Substitutions in a minibinder against the bacterial endonuclease toxin YhaV

Target sequence: MVAAQGWELFAHPLLLDQFDRLVAAVEQERAKKPKTYQSGANAKLLAALRRLIFEVIPEDPARADYRQGTTLGADRKHWFRAKFGGGRFRLFFRYDSKSRIIVYAWVNDETTLRTYGAKTDAYAVFRGMLDKDTPPDSWDALLKAASNEPAVQRLAGAGLTPTEGG

Starting binder sequence: EFSVDVDGLSPSSSAVELFRVAALLLDRLEDDDARAERARSALGRLRSLRREIASASRGGRRRRRRIAAAVAEIRRELRALQ

Modelled complex:
């Protein structure tokens, strides 16, 4: 289990798949341009996402600026999001104060922009995904999907700082 | 209500599954339910076990047995809360 600042951290496979693709893209850029890849957009996005997941959100997931209100639907105030990348990207998550658990679910990444267009509303996309129960809207189902041993191991690996020069 | 079957799992995998079960029990219990404190205690014990599991060495047979016994005890406690 991964923890930060008294919170237990989990991630849904949707986010883990997005994270893995981003890491793979950065590794390809590193292989092609080992001295300059860190200044690229993907490397910056990966660094920002890691910081949000393991440092910034666990400081206080209840911050008012994470609230999206009813943008995802009237019964979905339990979903939160953190804006990053100059406001282009949103990391969606839930938390439970009783158990001190955070579950990260999805980000409107470059794949989202290619699939739905650059002007696509991240909230409309995620609302549609929740309407299809992928990720599940239920806390029980969401936590079950994020807390199995493979998912836990994948998130733990995502928190490790890559060694420069490999 | 929730499965606590961790047979065949490593101590690490068992602790994750039991942590999930304890968290879900706590979410469903009213704050003043007598079982809520026991679910919170189970979560605290599982957090403490994470540190011990992370420090368990390949040669630490006595430590591994103690961790396995603690996991089994927490499993029984959580089963009793359902």
């Amino acid at each position: 289990m991964v923890a930060a600042q008294g919170w237990e951290l989990f991630a849904h496979p949707l986010l883990l798949d997005q994270f893995d693709r981003l890491v793979a893209a950065v590794e390809q850029e590193r292989a092609k341009k080992p001295k300059t890849y860190q200044s690229g957009a993907n490397a910056k996005l990966l660094a920002a996402l890691r910081r949000l997941i393991f440092e910034v959100i666990p400081e206080d997931p209840a911050r008012a600026d994470y609230r999206q209100g009813t943008t995802l639907g009237a019964d979905r105030k339990h979903w939160f999001r953190a804006k990053f990348g100059g406001g282009r990207f949103r990391l969606f998550f839930r938390y439970d104060s009783k158990s001190r658990i955070i579950v990260y679910a999805w980000v409107n990444d470059e794949t989202t922009l290619r699939t739905y267009g650059a002007k696509t509303d991240a909230y409309a996309v995620f609302r549609g995904m929740l309407d299809k129960d992928t990720p599940p809207d239920s806390w029980d189902a969401l936590l079950k999907a994020a807390s199995n041993e493979p998912a836990v191991q994948r998130l733990a690996g995502a928190g490790l700082t890559p060694t420069e020069g490999g | 209500e929730f499965s606590v079957d961790v047979d065949g799992l490593s101590p690490s995998s068992s602790a994750v599954e039991l942590f999930r079960v304890a968290a879900l029990l706590l979410d469903r219990l009213e704050d003043d339910d007598a079982r809520a404190e026991r679910a919170r205690s189970a979560l605290g014990r599982l957090r403490s076990l994470r540190r011990e599991i992370a420090s368990a060495s390949r040669g630490g047979r006595r430590r591994r047995r103690r961790i396995a016994a603690a996991v089994a005890e927490i499993r029984r406690e959580l089963r009793a809360l359902q």

All structures and outcomes described here are computed predictions, and none comes from an experiment.

1. What happens with p.Leu29Arg, in the loop after the binder's first helix? Predicted binding is greatly reduced, and the starting design remains the reference. Leu29 only grazes the target's Lys98, and with arginine the binder has no reliable placement. So small a contact hardly explains the loss; leucine may instead help shape the loop.

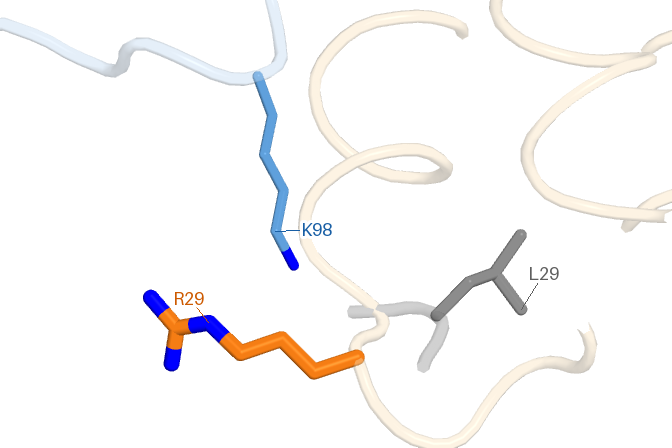
The p.Leu29Arg variant laid onto the earlier pose near Lys98, with the old side chain in gray, the new one in orange and target residues in blue. Throughout, dashed lines are the polar contacts of just the one model drawn; some don't hold up in repeat predictions, and the text doesn't count them.

2. How does p.Arg50Phe, in the binder's second helix, fare? It is expected to reduce affinity and is set aside. Arg50 lies against the target's Met1 and forms a salt bridge with Glu8, whereas the variant cannot be positioned with confidence. Phenylalanine could in principle cover a methionine, but it cannot pair with a carboxylate, so the lost charge is a likely cause.

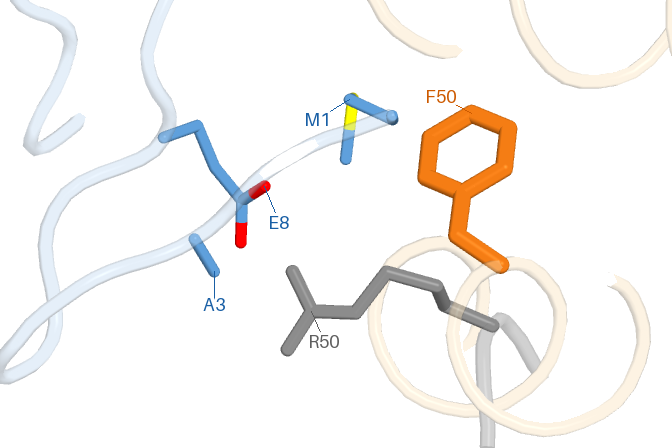
Close-up of p.Arg50Phe with the target's Met1, Ala3 and Glu8.

3. What follows from p.Glu17Arg, a charge reversal in the first helix? This substitution is predicted to be strongly deleterious and is dropped. Glu17 brushes the target's Ser147 and Asn148, and the arginine variant finds no dependable binding position. Those faint contacts explain little, though another positive charge may sit poorly in a binder already rich in arginine.

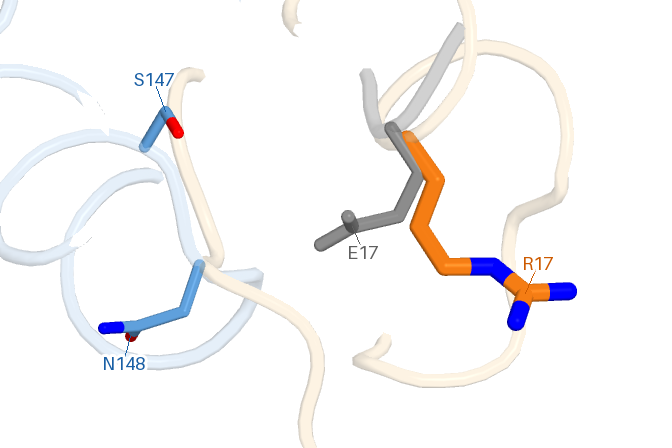
The p.Glu17Arg variant laid onto the earlier pose, with the target's Ser147 and Asn148.

4. Does p.Phe2Leu, at the binder's N-terminus, make a difference? Predicted binding is essentially unchanged, so the reference stands. Phe2 is in marginal contact with the target's Asp140, and leucine makes no lasting contact. Elsewhere, the binder's Leu29 gains a backbone hydrogen bond to the target's Lys98. The phenyl ring appears to contribute little that leucine cannot replace.

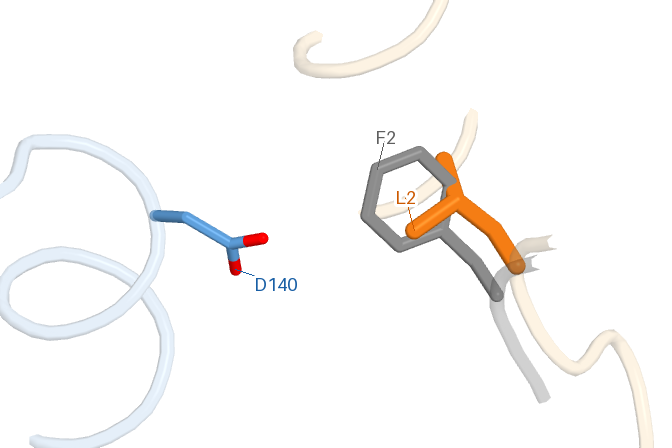
Close-up of p.Phe2Leu with the target's Asp140.

5. And p.Phe2Tyr, at the same position? It is expected to enhance affinity, and the variant becomes the reference. Tyrosine adds a hydroxyl to the ring, yet it makes no persistent contact with the target in this model, not even phenylalanine's light touch on Asp140. The new interaction lies elsewhere, a hydrogen bond from the binder's Arg20 to the target's Ser147. The benefit may therefore be indirect.

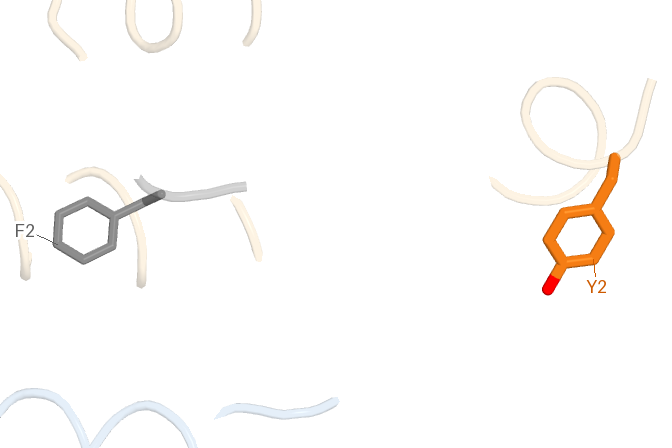
Close-up of p.Phe2Tyr, with the old binder laid onto the new pose and no target residue near enough to draw.

6. What does p.Leu29Ile do in the loop? Predicted binding is sharply reduced, and Leu29 stays. Where leucine just reaches the target's Lys98, its isomer leaves the binder without a trustworthy pose. Isoleucine is equally hydrophobic but branches nearer the backbone. Taken with step 1, this suggests that the loop depends on leucine's particular shape.

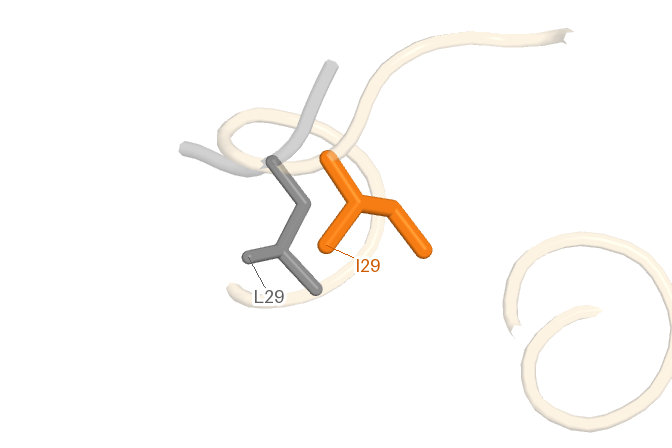
Close-up of p.Leu29Ile, with no target residue near enough to draw.

7. How does the complex respond to p.Asp27His, late in the first helix? The substitution is predicted to be beneficial and is carried forward alongside Tyr2. Asp27 holds a negative charge close to the target's Asp96. Histidine hydrogen-bonds to that aspartate, rests against the target's Trp139 and makes a backbone hydrogen bond with Lys98. Nearby, the binder's Leu26 gains a backbone hydrogen bond to Lys98 and contact with Ser99, while its Arg20 bonds to the backbone of the target's Ser147. The gain plausibly comes from replacing a repulsive pair with a ring that suits both an acidic and an aromatic neighbor.

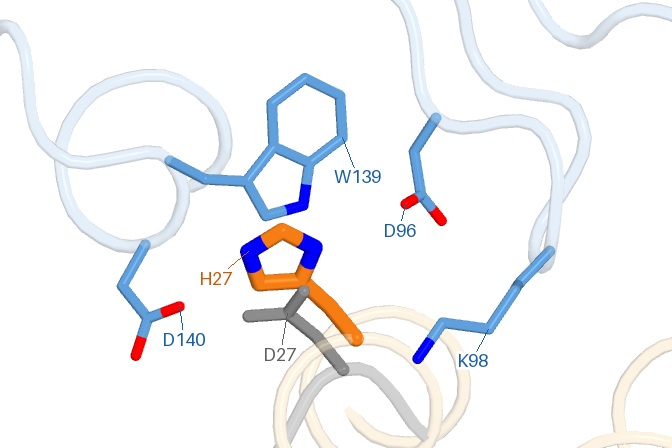
Close-up of p.Asp27His with the target's Asp96, Lys98, Trp139 and Asp140.

8. What comes of p.Ser12Arg, near the start of the first helix? Predicted binding is greatly improved, and this variant, which keeps Tyr2 and His27, is the new reference. Serine scarcely reaches the target's Glu149, whereas the long, positive arginine forms a salt bridge with it. The binder's Tyr2 now lies against the target's Asp140 and hydrogen-bonds to it, and the binder's Arg47 meets the target's Met1. In exchange, the binder's Phe19 and Leu24 lose contact with Met1 and Lys144, respectively. The new charge pair probably anchors this end of the helix.

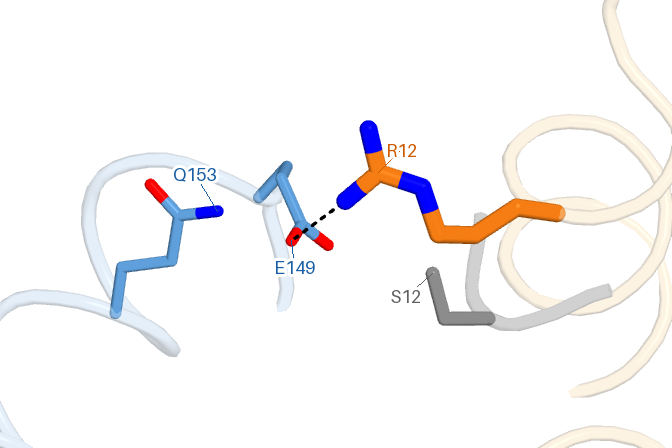
Close-up of p.Ser12Arg with the target's Glu149 and Gln153.

9. What is the effect of p.Pro11Val, one residue earlier? It is expected to reduce affinity, so proline is retained. Neither residue holds a contact with the target. The binder's Val16 gains contact with the target's Ser147, Asn148 and Val152, but Tyr2 lets go of the target's Asp140, and Arg47 of its Met1. Proline often suits the start of a helix, and replacing it may shift how the binder sits.

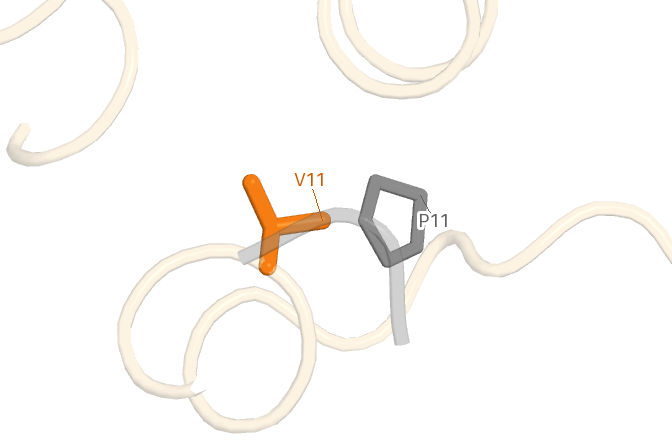
Close-up of p.Pro11Val, with no target residue near enough to draw.

10. Where does p.Leu26Tyr, in the first helix, lead? Predicted binding is reduced, and the reference is kept. Leu26 nestles against the target's Lys98 and Ser99; tyrosine keeps the Lys98 contact and backbone hydrogen bond but loses Ser99. The binder also gives up hydrogen bonds from Arg20 to the target's Ser147 and from His27 to Lys98, along with Arg47's contact with Met1, although its Val16 reaches the target's Asn148. The larger, flatter side chain seems to fit this target loop less well.

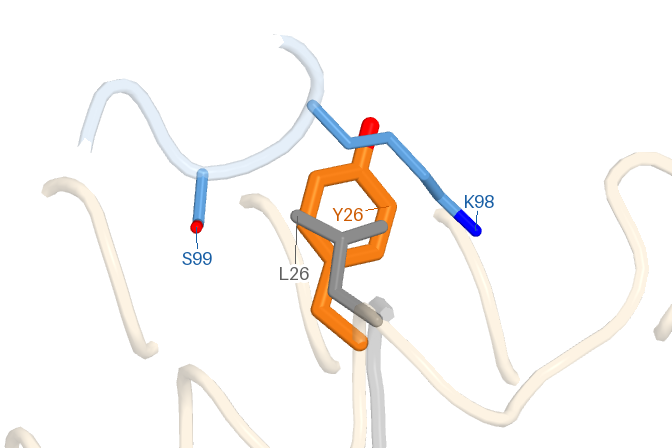
Close-up of p.Leu26Tyr with the target's Lys98 and Ser99.

11. What about p.Ser14Thr, which adds a methyl group in the first helix? The model finds it strongly deleterious, and it is discarded. Neither serine nor threonine engages the target steadily. Even so, the salt bridge from the binder's Arg12 to Glu149 disappears, and its Arg47 loses the target's Met1 and the backbone of Arg100. New contacts from the binder's Phe19 to Met1 and Arg20 to Ser147 do not compensate. Threonine's branching may disturb the helix turn that presents Arg12.

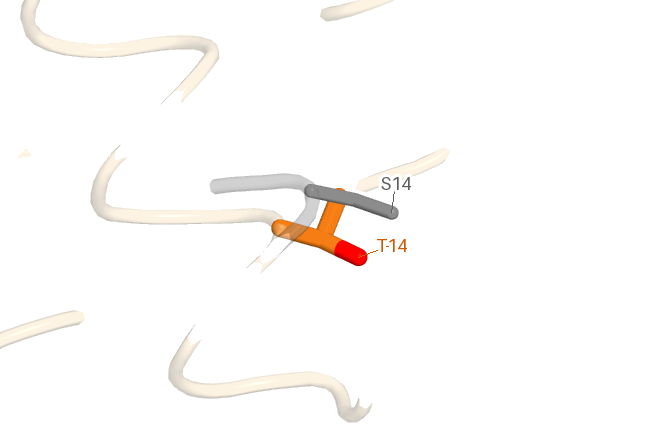
Close-up of p.Ser14Thr, with no target residue near enough to draw.

12. How does p.His27Gln compare with the reference? It is expected to reduce affinity substantially, so His27 stays. Glutamine touches and hydrogen-bonds to the target's Trp139, but histidine's interactions with Asp96 and Lys98 are gone. The binder's Leu26 also loses its backbone bond to Lys98, and its Tyr2 leaves the target's Asp140, while its Phe19 regains the target's Met1. Since glutamine is uncharged, histidine's value probably goes beyond removing a repulsion, to bridging Asp96 and Trp139.

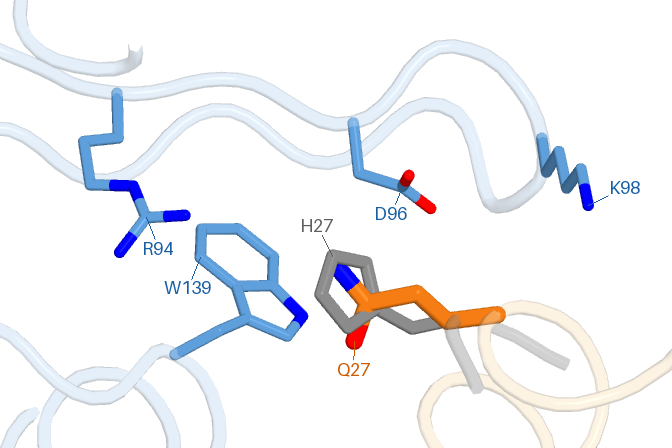
Close-up of p.His27Gln with the target's Arg94, Asp96, Lys98 and Trp139.

13. What results from p.Ala23Leu, within the first helix? A large reduction in binding is predicted, and alanine is kept. Ala23 lightly touches the target's Ser99, Ile101 and Leu143, and with leucine no convincing complex emerges. Light contacts with several neighbors can resemble an invitation to fill a pocket, but here there is probably room for little more than a methyl group.

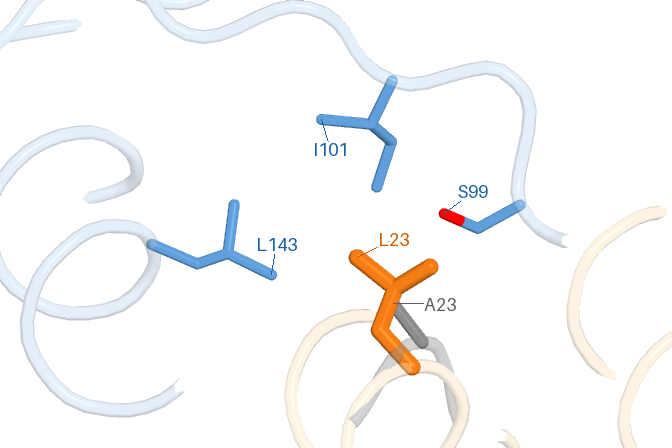
The p.Ala23Leu variant laid onto the earlier pose, with the target's Ser99, Ile101 and Leu143.

14. How does the loop take p.Leu29Phe? This substitution is predicted to be highly deleterious and is not adopted. In the current reference, Leu29 makes a backbone hydrogen bond with the target's Lys98, whereas phenylalanine has no stable contact. The binder's Leu26 and His27 lose their backbone bonds to Lys98 as well, and His27 no longer lies against the target's Asp96. A new salt bridge from the binder's Glu30 to Lys98 does not offset this. With arginine, isoleucine and phenylalanine all faring poorly, leucine likely sets the backbone geometry that receives Lys98.

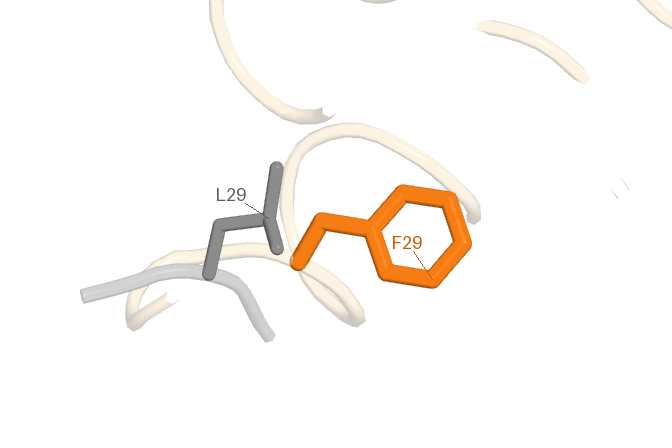
Close-up of p.Leu29Phe, with no target residue near enough to draw.

15. What changes with p.Arg51Ser, in the second helix? Predicted binding is reduced, leaving the reference in place. Arg51 leans on the target's Met1, a contact the short serine does not keep. The binder's Arg47 loses Met1 and the backbone of the target's Arg100, and the Arg12 salt bridge to Glu149 breaks. The binder's Val16 and Phe19 pick up Met1, and its Tyr2 meets the target's Lys144, suggesting that the binder settles differently without the long side chain.

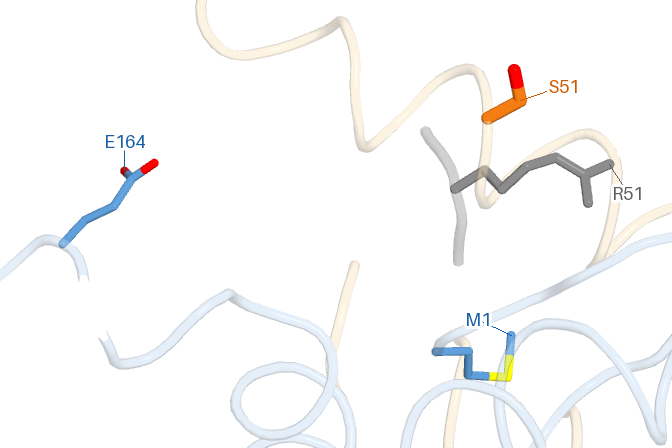
Close-up of p.Arg51Ser with the target's Met1 and Glu164.

16. And what of p.Arg51Asn? It is expected to reduce affinity markedly, and Arg51 is retained. Asparagine also fails to hold the target's Met1, and the binder's Arg47 again loses Met1 and the backbone of the target's Arg100. Both replacements suggest that arginine's length or charge steadies this corner of the interface. The contacts do not clearly explain why asparagine fares worse than serine.

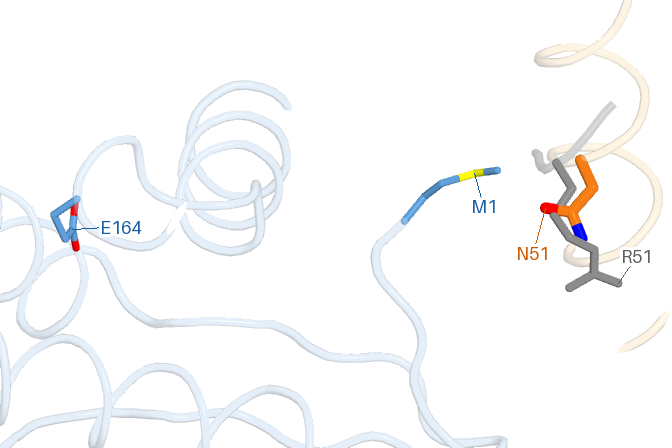
Close-up of p.Arg51Asn with the target's Met1 and Glu164.

The best design overall is the reference from step 8, carrying p.Phe2Tyr, p.Ser12Arg and p.Asp27His. Its predicted binding is greatly improved over the start, and its interface is modelled with confidence.

Final binder sequence: EYSVDVDGLSPRSSAVELFRVAALLLHRLEDDDARAERARSALGRLRSLRREIASASRGGRRRRRRIAAAVAEIRRELRALQ

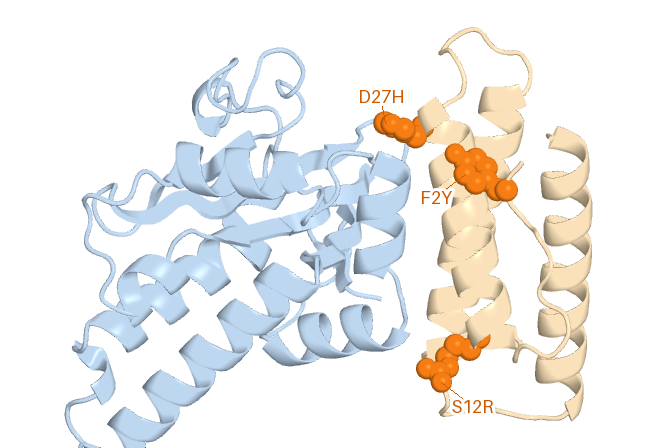
The whole final complex, with the target in pale blue, the binder in pale orange and the side chains that differ from the start as orange spheres.

What does YhaV want from a binder? The predictions favor complementary partners for its acidic residues: arginine at binder position 12 for Glu149, arginines at 47 and 50 for Glu8, histidine at 27 between Asp96 and Trp139, and tyrosine at 2 beside Asp140. They also favor arginine at 51, which joins those at 47 and 50 around the target's Met1. At the target's Lys98, they favor leucines at binder positions 26 and 29, with backbone hydrogen bonds from 26, 27 and 29.

Other modelled contacts are not tested by substitution. The binder's Phe19 covers the target's Glu8, Phe10 and Ile101; Arg20 meets Leu143, Lys144 and Ser147; Leu24 rests on Asp140 and Leu143; Asp31 pairs with Lys98; and Leu43 touches Ser99.

The predictions disfavor an acid facing the target's Asp96 or glutamine in place of the binder's His27, added bulk at binder positions 23 and 26, charge reversal at 17, and loss of arginine at 50 or 51. They also favor keeping the binder's Pro11, Ser14 and Leu29, whose side chains touch the target little or not at all but seem to hold their neighbors in place.